The target is a DUF768 domain-containing protein from Bradyrhizobium.

Target sequence: MSTKVREFIDFWIENSIHAFDRIGAGGASQDVAELARRCIQMARDQGISERAINAEIGNLAEYIARELAAANKAETTRRQHEKGGRSEG

Starting antibody Fv, numbered sequentially along each chain: VH: EVQLVQSGAEVKKPGASVKVSCKASGYNFKLKIMHWVRQAPGQGLEWIGGIIVLFGTAYYRRKFQGRVTMTADTSTSTVYMELSSLRSEDTAVYYCARNGDGRSGNFQAFAYWGQGTLVTVSS VL: DVQVTQSPSSLSASVGDRVTITCRSSQSLLDRTGYTYLSWYLHKPGKAPQLLIYDVLNRESGVPDRFSGSGSGTDFTLTISSLQPEDFATYYCLQSSFYTRTFGQGTKVEIK

Structure prediction before any mutation:
């Protein structure tokens, strides 16, 4: 079934998608196309086709873009919550 | 919350093997990579290798290739590192370490560590 | 394999001193997605290592702001702006931009 494919996707997102550590600063990139290529290559190495990924989540690049946006939003919220503790040092 | 609890100290003779365990809790075990790091007396930290738990695939520092095997048991949330053909130079504290949380920036760093397992190799 | 060299191997310092430790990689650690995975750890005998700085610049939660990181490409620095008694320890950088991980050899910070 698609449990293996969903487990792969969840693993890959968990270990490849994270917020920019310096929102608004230069140097960091959220290159969705490169991330999608890496995802497809790792999937292929495990015997999982791009077709199987797309069947599970739809368009991979769009999925990655949404996950990056979610990570960036979560990081913004976390920094606001931690303002007094970390930024006052 | 995230905890990594290692097996107890071991005393081995040269030529033997040792298998150290690392029991994980507080997170989805299949979602993370587990690493092993050691420190011999008077020496620095040395990365041994890591295992992608989901696939059961491991990758090792070249100097350990052929002597180390890492495995995972998802039913007990436990990773094992087995080191064979032990030498006195393998006397060290062995740590399991987990990479950081995915959505935060620390996901490639070793954010969580086991308490360490002393392995002593002596004749 | 990627080699990582720390400098100095050891240093003696007094409480209140500014301490600078460098880490040099044999290859650029800048990933094609723009991330640089260089982290710093504090290690005391009998304890597990403690993450201080991740991704070159970012302090781990709970780490005092006297610790800061800088650098890019192949050259990286950990700075302790005003050394405290609890900071006497051995410090390690770690590159994790590749599948294999490489620790620097360590820098022992001792009381003068």
């Amino acid at each position: 079934m698609s449990t293996k494919v969903r487990e792969f996707i969840d693993f890959w997102i968990e270990n490849s998608i994270h917020a920019f550590d310096r929102i608004g600063a230069g140097g960091a990139s959220q290159d969705v196309a490169e991330l999608a290529r890496r995802c497809i290559q790792m999937a292929r190495d495990q015997g999982i086709s791009e077709r199987a990924i797309n069947a599970e989540i739809g368009n991979l690049a769009e999925y990655i873009a949404r996950e990056l946006a979610a990570a960036n939003k979560a990081e913004t919220t976390r920094r606001q919550h931690e303002k007094g503790g970390r930024s006052e040092g | 919350e995230v905890q990594l609890v290692q097996s107890g100290a071991e005393v081995k003779k040269p030529g033997a093997s040792v298998k150290v365990s690392c029991k994980a809790s507080g997170y989805n075990f299949k979602l993370k990579i587990m690493h092993w790091v050691r420190q011999a007396p008077g020496q620095g930290l040395e990365w041994i290798g890591g295992i992608i738990v989901l696939f059961g695939t491991a990758y090792y520092r070249r100097k350990f290739q052929g002597r180390v095997t890492m495995t995972a048991d998802t039913s007990t949330s436990t990773v094992y590192m087995e080191l064979s053909s032990l030498r006195s130079e393998d006397t060290a504290v062995y740590y399991c370490a987990r990479n950081g949380d995915g959505r935060s920036g620390n996901f490639q760093a070793f954010a969580y560590w086991g308490q360490g397992t002393l392995v002593t190799v002596s004749s | 394999d990627v080699q990582v060299t720390q400098s100095p191997s050891s240093l003696s310092a007094s409480v209140g001193d500014r301490v600078t430790i460098t880490c040099r990689s044999s290859q650029s650690l800048l990933d094609r997605t723009g991330y640089t995975y260089l982290s710093w750890y504090l290690h005391k005998p009998g304890k597990a290592p403690q993450l201080l700085i991740y991704d070159v610049l970012n302090r781990e939660s709970g780490v005092p702001d006297r610790f800061s990181g800088s650098g890019s490409g192949t050259d990286f620095t950990l700075t302790i702006s005003s050394l405290q008694p609890e900071d006497f320890a051995t410090y390690y950088c770690l590159q994790s931009s590749f599948y294999t991980r490489t620790f620097g050899q360590g820098t022992k910070v001792e009381i003068k």

All structures and binding effects described here are computed predictions, not measurements.

Trial 1. Heavy-chain I52 rests against target F11, while light-chain T33 touches target E34 and L35 and shares a backbone hydrogen bond with S29. Does binding rise after heavy-chain I52→Y and light-chain T33→H?

Prediction: No, it falls sharply, and the starting design remains the parent. The variant cannot be placed reliably on the target. Either larger side chain might crowd the interface, but their effects cannot be separated.

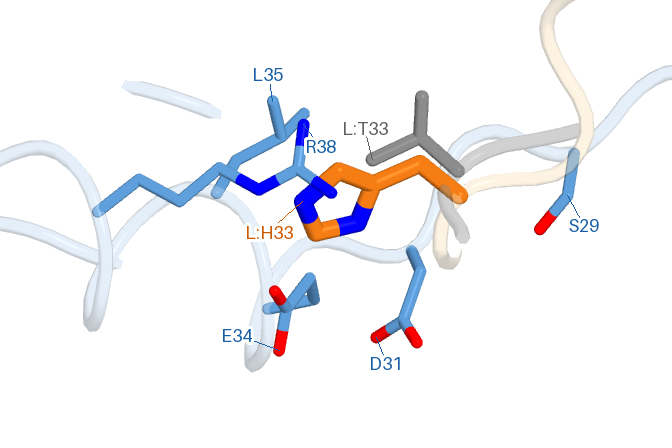
Light-chain T33→H laid onto the parent's pose, with the old side chain gray, the new one orange, and target S29, E34 and L35 blue. Each close-up shows one of several predicted models, with close polar atoms joined by dashes; the text goes by what most predictions agree on, which may be fewer bonds.

Trial 2. In CDR-H3, heavy-chain R103 forms a salt bridge with target E67, touches A71 and bonds backbone to backbone with A19. Light-chain S61 has no consistent contact. What do heavy-chain R103→N and light-chain S61→D do to affinity?

Prediction: They lower it, and neither is kept. The asparagine only grazes target E75, and the aspartate lies near the like-charged target E82. Both the lost salt bridge and the added repulsion may contribute.

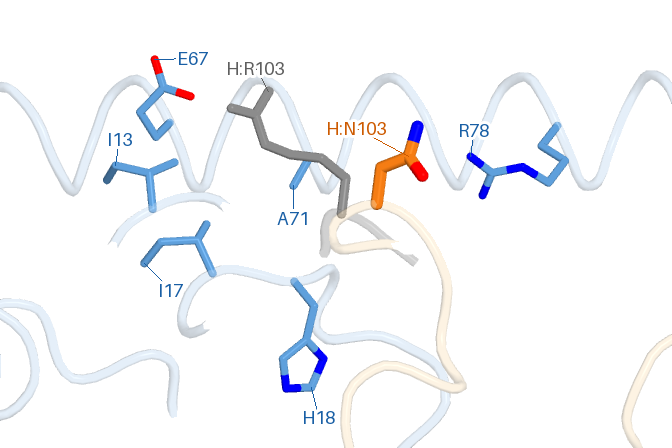
Heavy-chain R103→N with target I17, E67 and A71.

Trial 3. Would heavy-chain R103→W alone, replacing the partner of target E67, bind better or worse than the parent?

Prediction: Worse, so the arginine stays. Tryptophan lies against target A71 and A74 but has neither the salt bridge nor the backbone bond. Both replacements here suggest that a long, positive side chain matters more than bulk.

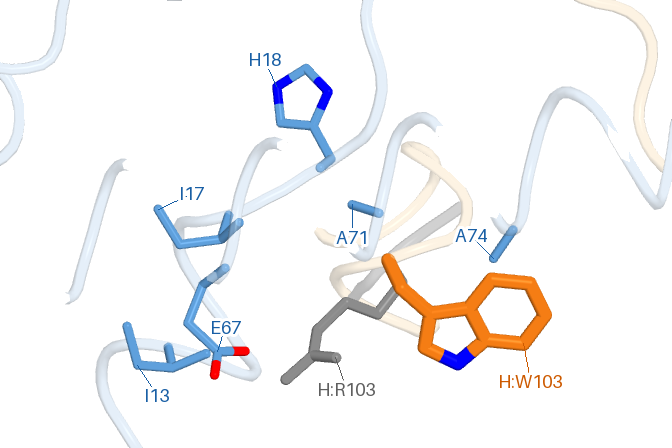
Heavy-chain R103→W with target E67, A71 and A74.

Trial 4. Heavy-chain K30, in CDR-H1, makes a salt bridge with target E7. What's the binding verdict on K30→E?

Prediction: Strongly unfavorable, with much weaker binding expected, and the change is dropped. No dependable pose emerges. The likely cause is that reversing the charge turns attraction to target E7 into repulsion.

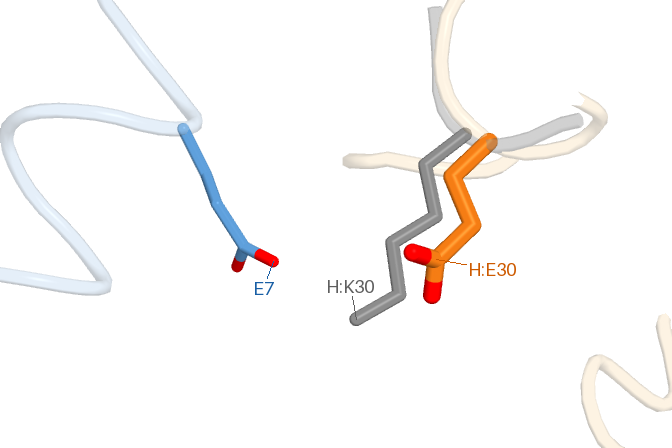
Heavy-chain K30→E laid onto the parent's pose, with target E7.

Trial 5. Heavy-chain L54 touches target E7 and F11, and heavy-chain F107 lies against target N15, S16 and H18. Does binding rise after L54→K and F107→H?

Prediction: No, it falls steeply, and the parent stands. The modelled complex is too uncertain to show contacts. Placing a charge beside the nonpolar target F11 may be costly, but neither change is tested alone.

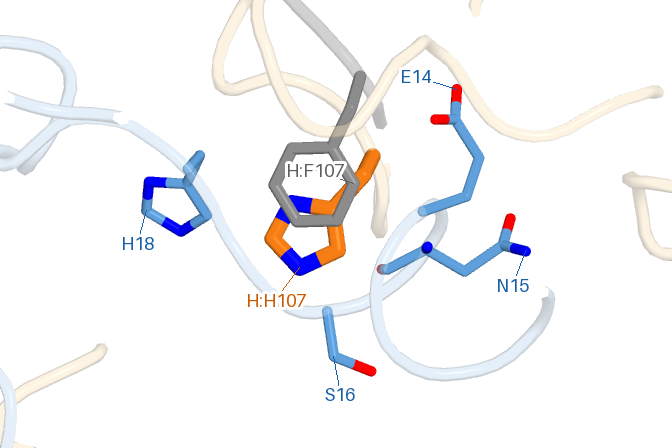
Heavy-chain F107→H with target N15, S16 and H18.

Trial 6. What does heavy-chain F107→P, replacing that same CDR-H3 ring beside target N15, S16 and H18, do to affinity?

Prediction: It raises it, and this variant becomes the parent. Proline still touches target N15 and H18, and heavy-chain K32 gains a hydrogen bond to target N15. The compact, rigid residue may hold the loop in a better-fitting shape.

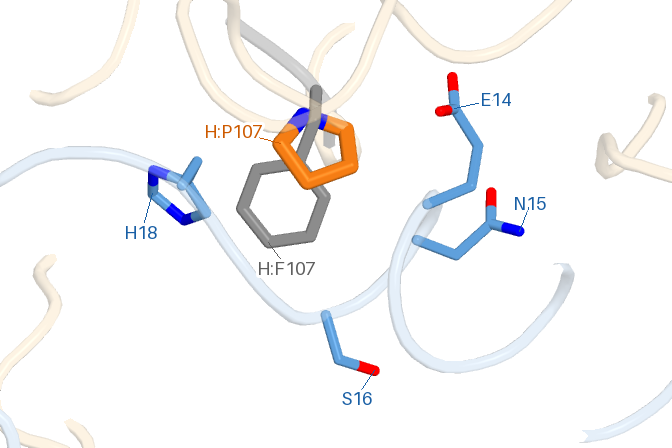
Heavy-chain F107→P with target E14, N15, S16 and H18.

Trial 7. In CDR-H2, heavy-chain F55 now nestles against target F8, F11 and Q46. Would the F55→L variant bind better or worse than the parent?

Prediction: Worse, so phenylalanine stays. Leucine retains only the contact with target Q46. It probably lacks the reach and broad face needed to meet the target's two aromatic rings.

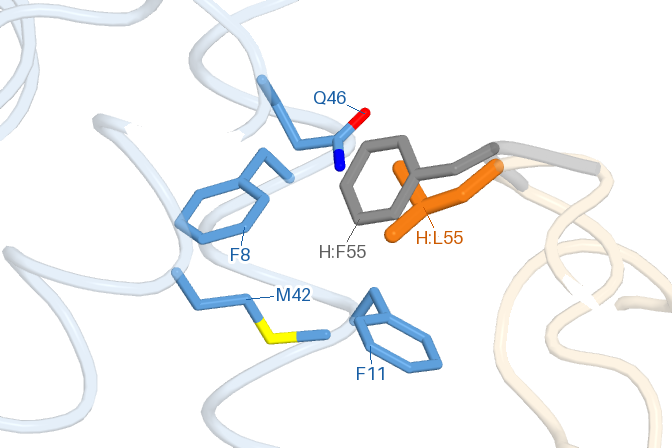
Heavy-chain F55→L with target F8, F11, M42 and Q46.

Trial 8. Light-chain Y54, a framework residue, hydrogen-bonds to target R78. What's the binding verdict on Y54→R?

Prediction: Favorable, with stronger computed binding, and the change is carried forward. The contacts do not readily explain this, since the arginine sits near the positive target R78 and R79. Attraction to nearby target E75 may compensate, as may a new bond from light-chain N58 to the backbone of target D21.

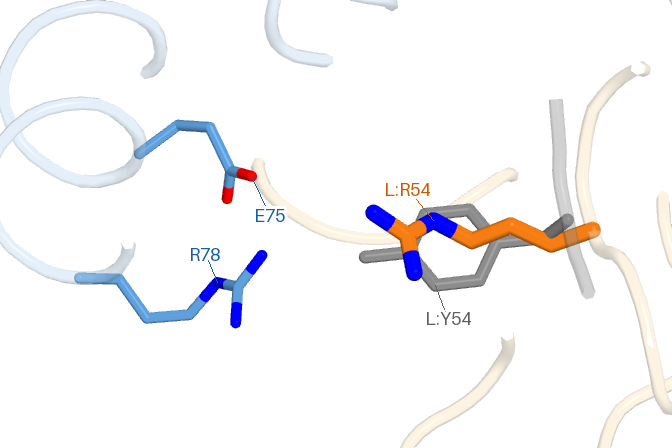
Light-chain Y54→R with target E75 and R78.

Trial 9. Heavy-chain K32, in CDR-H1, forms a salt bridge with target E14 and a hydrogen bond with N15. Does binding rise after K32→Y?

Prediction: No, it falls, and lysine is retained. Tyrosine touches and hydrogen-bonds to target E14, but the charge pairing and the N15 bond are gone. Heavy-chain R103 also loses its backbone bonds to the target, suggesting that the disturbance spreads to CDR-H3.

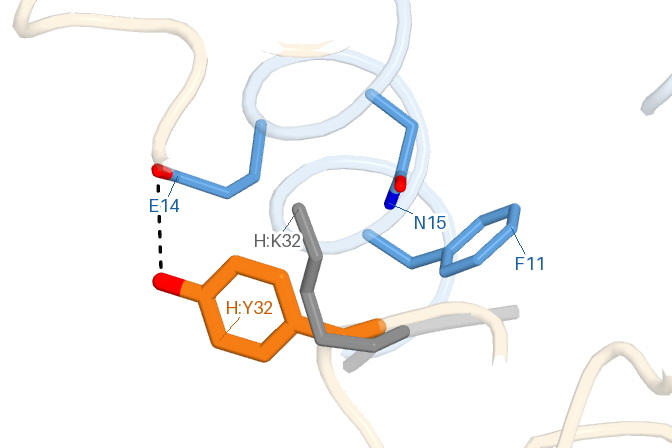
Heavy-chain K32→Y with target F11, E14 and N15.

Trial 10. In CDR-L1, light-chain Y37 leans on target H18 and hydrogen-bonds to both H18 and Q30. What does Y37→T do to affinity?

Prediction: It leaves it about unchanged, and the parent is kept. Threonine scarcely reaches target H18. New bonds to the target's backbone from heavy-chain Q108 and light-chain Y35 may offset the loss.

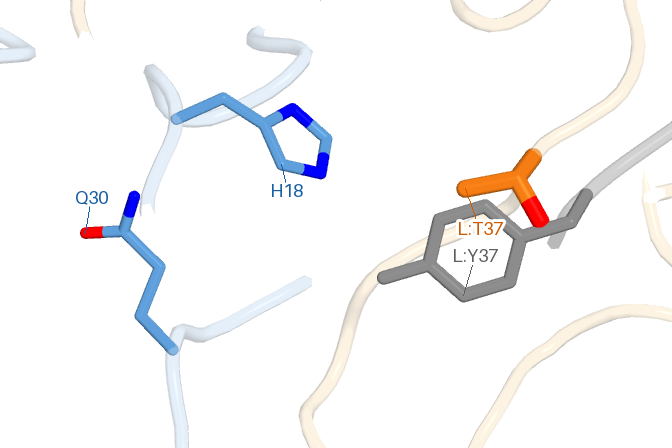
Light-chain Y37→T with target H18 and Q30.

Trial 11. Heavy-chain N99, in CDR-H3, hydrogen-bonds to target N15. Would the N99→Q variant bind better or worse than the parent?

Prediction: Worse, and the change is set aside. Glutamine keeps the bond, but heavy-chain K32 loses its own to target N15. The extra methylene may upset a closely fitted polar cluster.

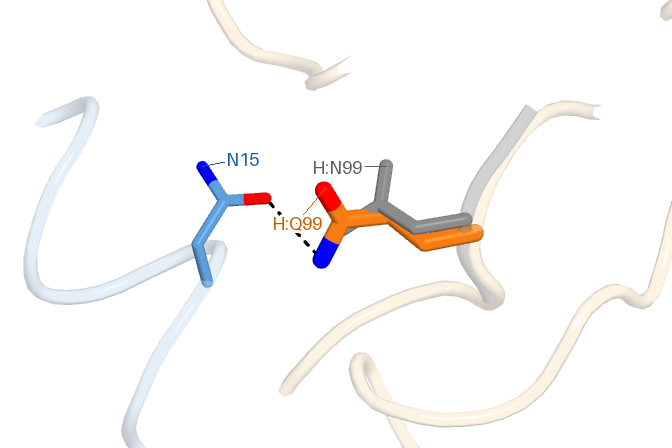
Heavy-chain N99→Q with target N15.

Trial 12. Light-chain T33, in CDR-L1, touches target E34 and L35 and now shares a backbone hydrogen bond with target D31. What's the binding verdict on T33→N?

Prediction: Unfavorable, with weaker binding expected, so threonine stays. Asparagine loses the backbone bond and only brushes target S29, E34, L35 and R38. Threonine's small, branched shape probably sits better against this helix.

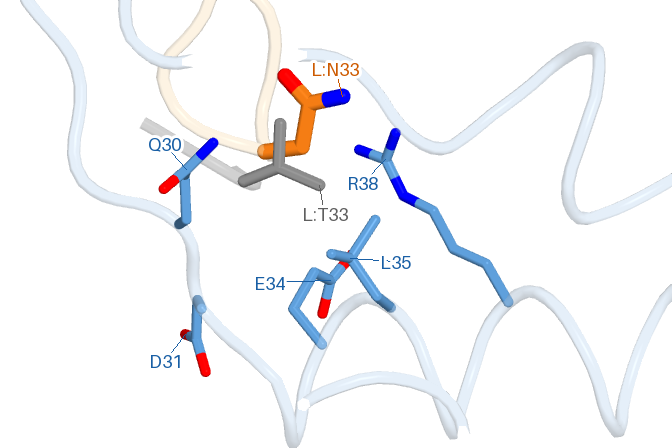
Light-chain T33→N with target D31, E34, L35 and R38.

Trial 13. Heavy-chain P107 rests against target N15 and H18. Does binding rise after P107→K?

Prediction: No, it falls, and proline remains. Lysine touches more of the target and bonds to its backbone at E14 and I17, while heavy-chain K32 loses its bond to target N15. The added contacts may not repay the cost of burying a charge and loosening the loop.

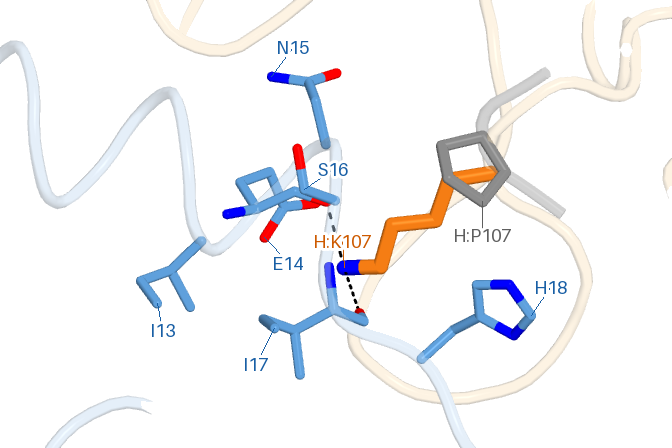
Heavy-chain P107→K with target E14, N15, I17 and H18.

Trial 14. What does heavy-chain P107→E, at the same spot against target N15 and H18, do to affinity?

Prediction: It lowers it, so the parent is unchanged. Glutamate keeps both contacts and even adds a hydrogen bond to target H18. With either charge ranking below proline, compactness and loop shape seem to count for more than extra bonds.

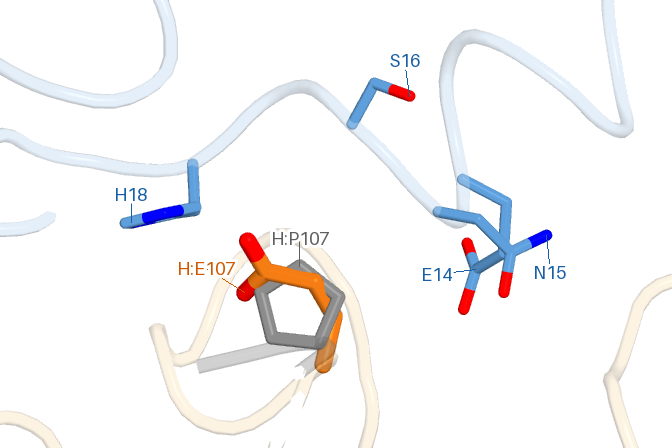
Heavy-chain P107→E with target N15, S16 and H18.

Trial 15. Light-chain Y35, in CDR-L1, lies against target loop residues H18, F20 and D21, and light-chain R54 sits near target R78 and R79. Would a variant with Y35→F and R54→N bind better or worse than the parent?

Prediction: Worse, and both changes are dropped. Phenylalanine touches target H18 and A28, and asparagine bonds to target R22. The pose shifts, and heavy-chain G102 and R103 lose backbone bonds to the target. That may explain the decline, though neither change can be singled out.

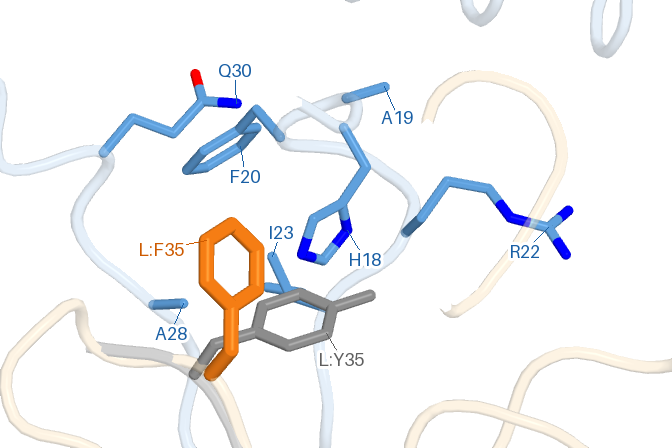
Light-chain Y35→F with target H18, F20 and A28.

Trial 16. What's the binding verdict on light-chain Y35→A alone, which removes the ring touching target H18, F20 and D21?

Prediction: Indifferent, with no real change, and the parent stays. Alanine makes only glancing contact with target H18 and D21, while heavy-chain Q108 gains a bond to the backbone of target N15. The ring appears dispensable despite its contacts.

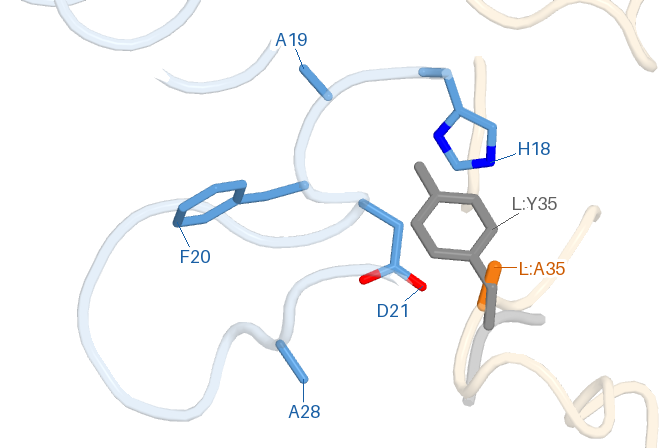
Light-chain Y35→A with target H18, F20 and D21.

Trial 17. Light-chain D31, in CDR-L1, forms a salt bridge with target R38, while light-chain R101, in CDR-L3, has no lasting target contact. Does binding rise after D31→Q and R101→A?

Prediction: Yes, it rises, and both changes are kept. Glutamine hydrogen-bonds to target R38, and alanine makes no regular contact. Heavy-chain F55 gains contact with target M42, and light-chain T33 with target R38. The interface may settle more snugly, but the credit belongs to the pair.

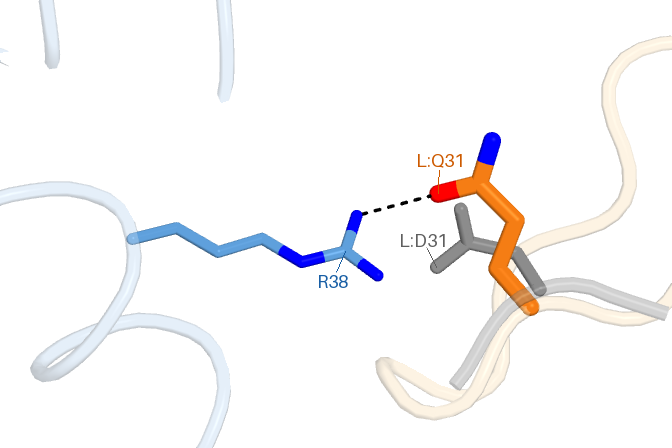
Light-chain D31→Q with target R38.

The best design of the series carries heavy-chain F107→P and light-chain Y54→R, D31→Q and R101→A, and is predicted to bind far better than the start.

Its sequence: VH: EVQLVQSGAEVKKPGASVKVSCKASGYNFKLKIMHWVRQAPGQGLEWIGGIIVLFGTAYYRRKFQGRVTMTADTSTSTVYMELSSLRSEDTAVYYCARNGDGRSGNPQAFAYWGQGTLVTVSS VL: DVQVTQSPSSLSASVGDRVTITCRSSQSLLQRTGYTYLSWYLHKPGKAPQLLIRDVLNRESGVPDRFSGSGSGTDFTLTISSLQPEDFATYYCLQSSFYTATFGQGTKVEIK

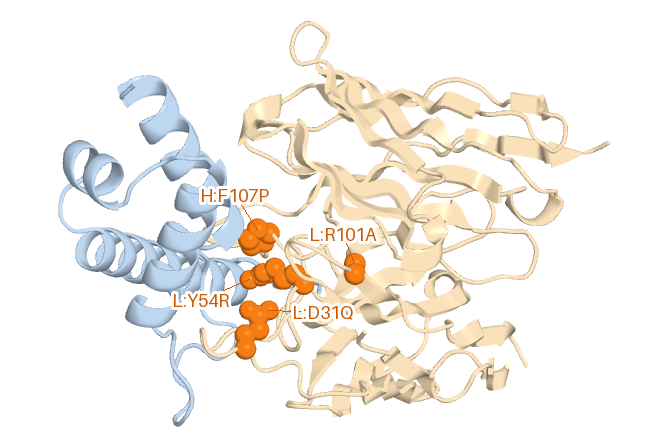
The whole final complex, with the target pale blue, the binder pale orange and side chains that differ from the start as orange spheres.

What does this target want from a binder?

The predictions favor positive side chains at heavy-chain K30, K32 and R103, paired with target E7, E14 and E67. They favor an aromatic heavy-chain F55 against target F8 and F11, where heavy-chain L31, I33, I52 and L54 also surround F11, though none of those is tested alone. Beside target N15, they prefer the short amide of heavy-chain N99 and a compact proline at heavy-chain 107.

On the light chain, they favor a small threonine at 33, arginine at 54, which pairs with target E75 in the final model, and glutamine at 31 together with alanine at 101. Light-chain Y35 and Y37 each tolerate a smaller residue.

The changes to avoid are those that remove or reverse the heavy chain's positive charges at the interface, shrink heavy-chain F55, lengthen heavy-chain N99 or put a charge at heavy-chain 107, where extra contacts do not bring stronger predicted binding.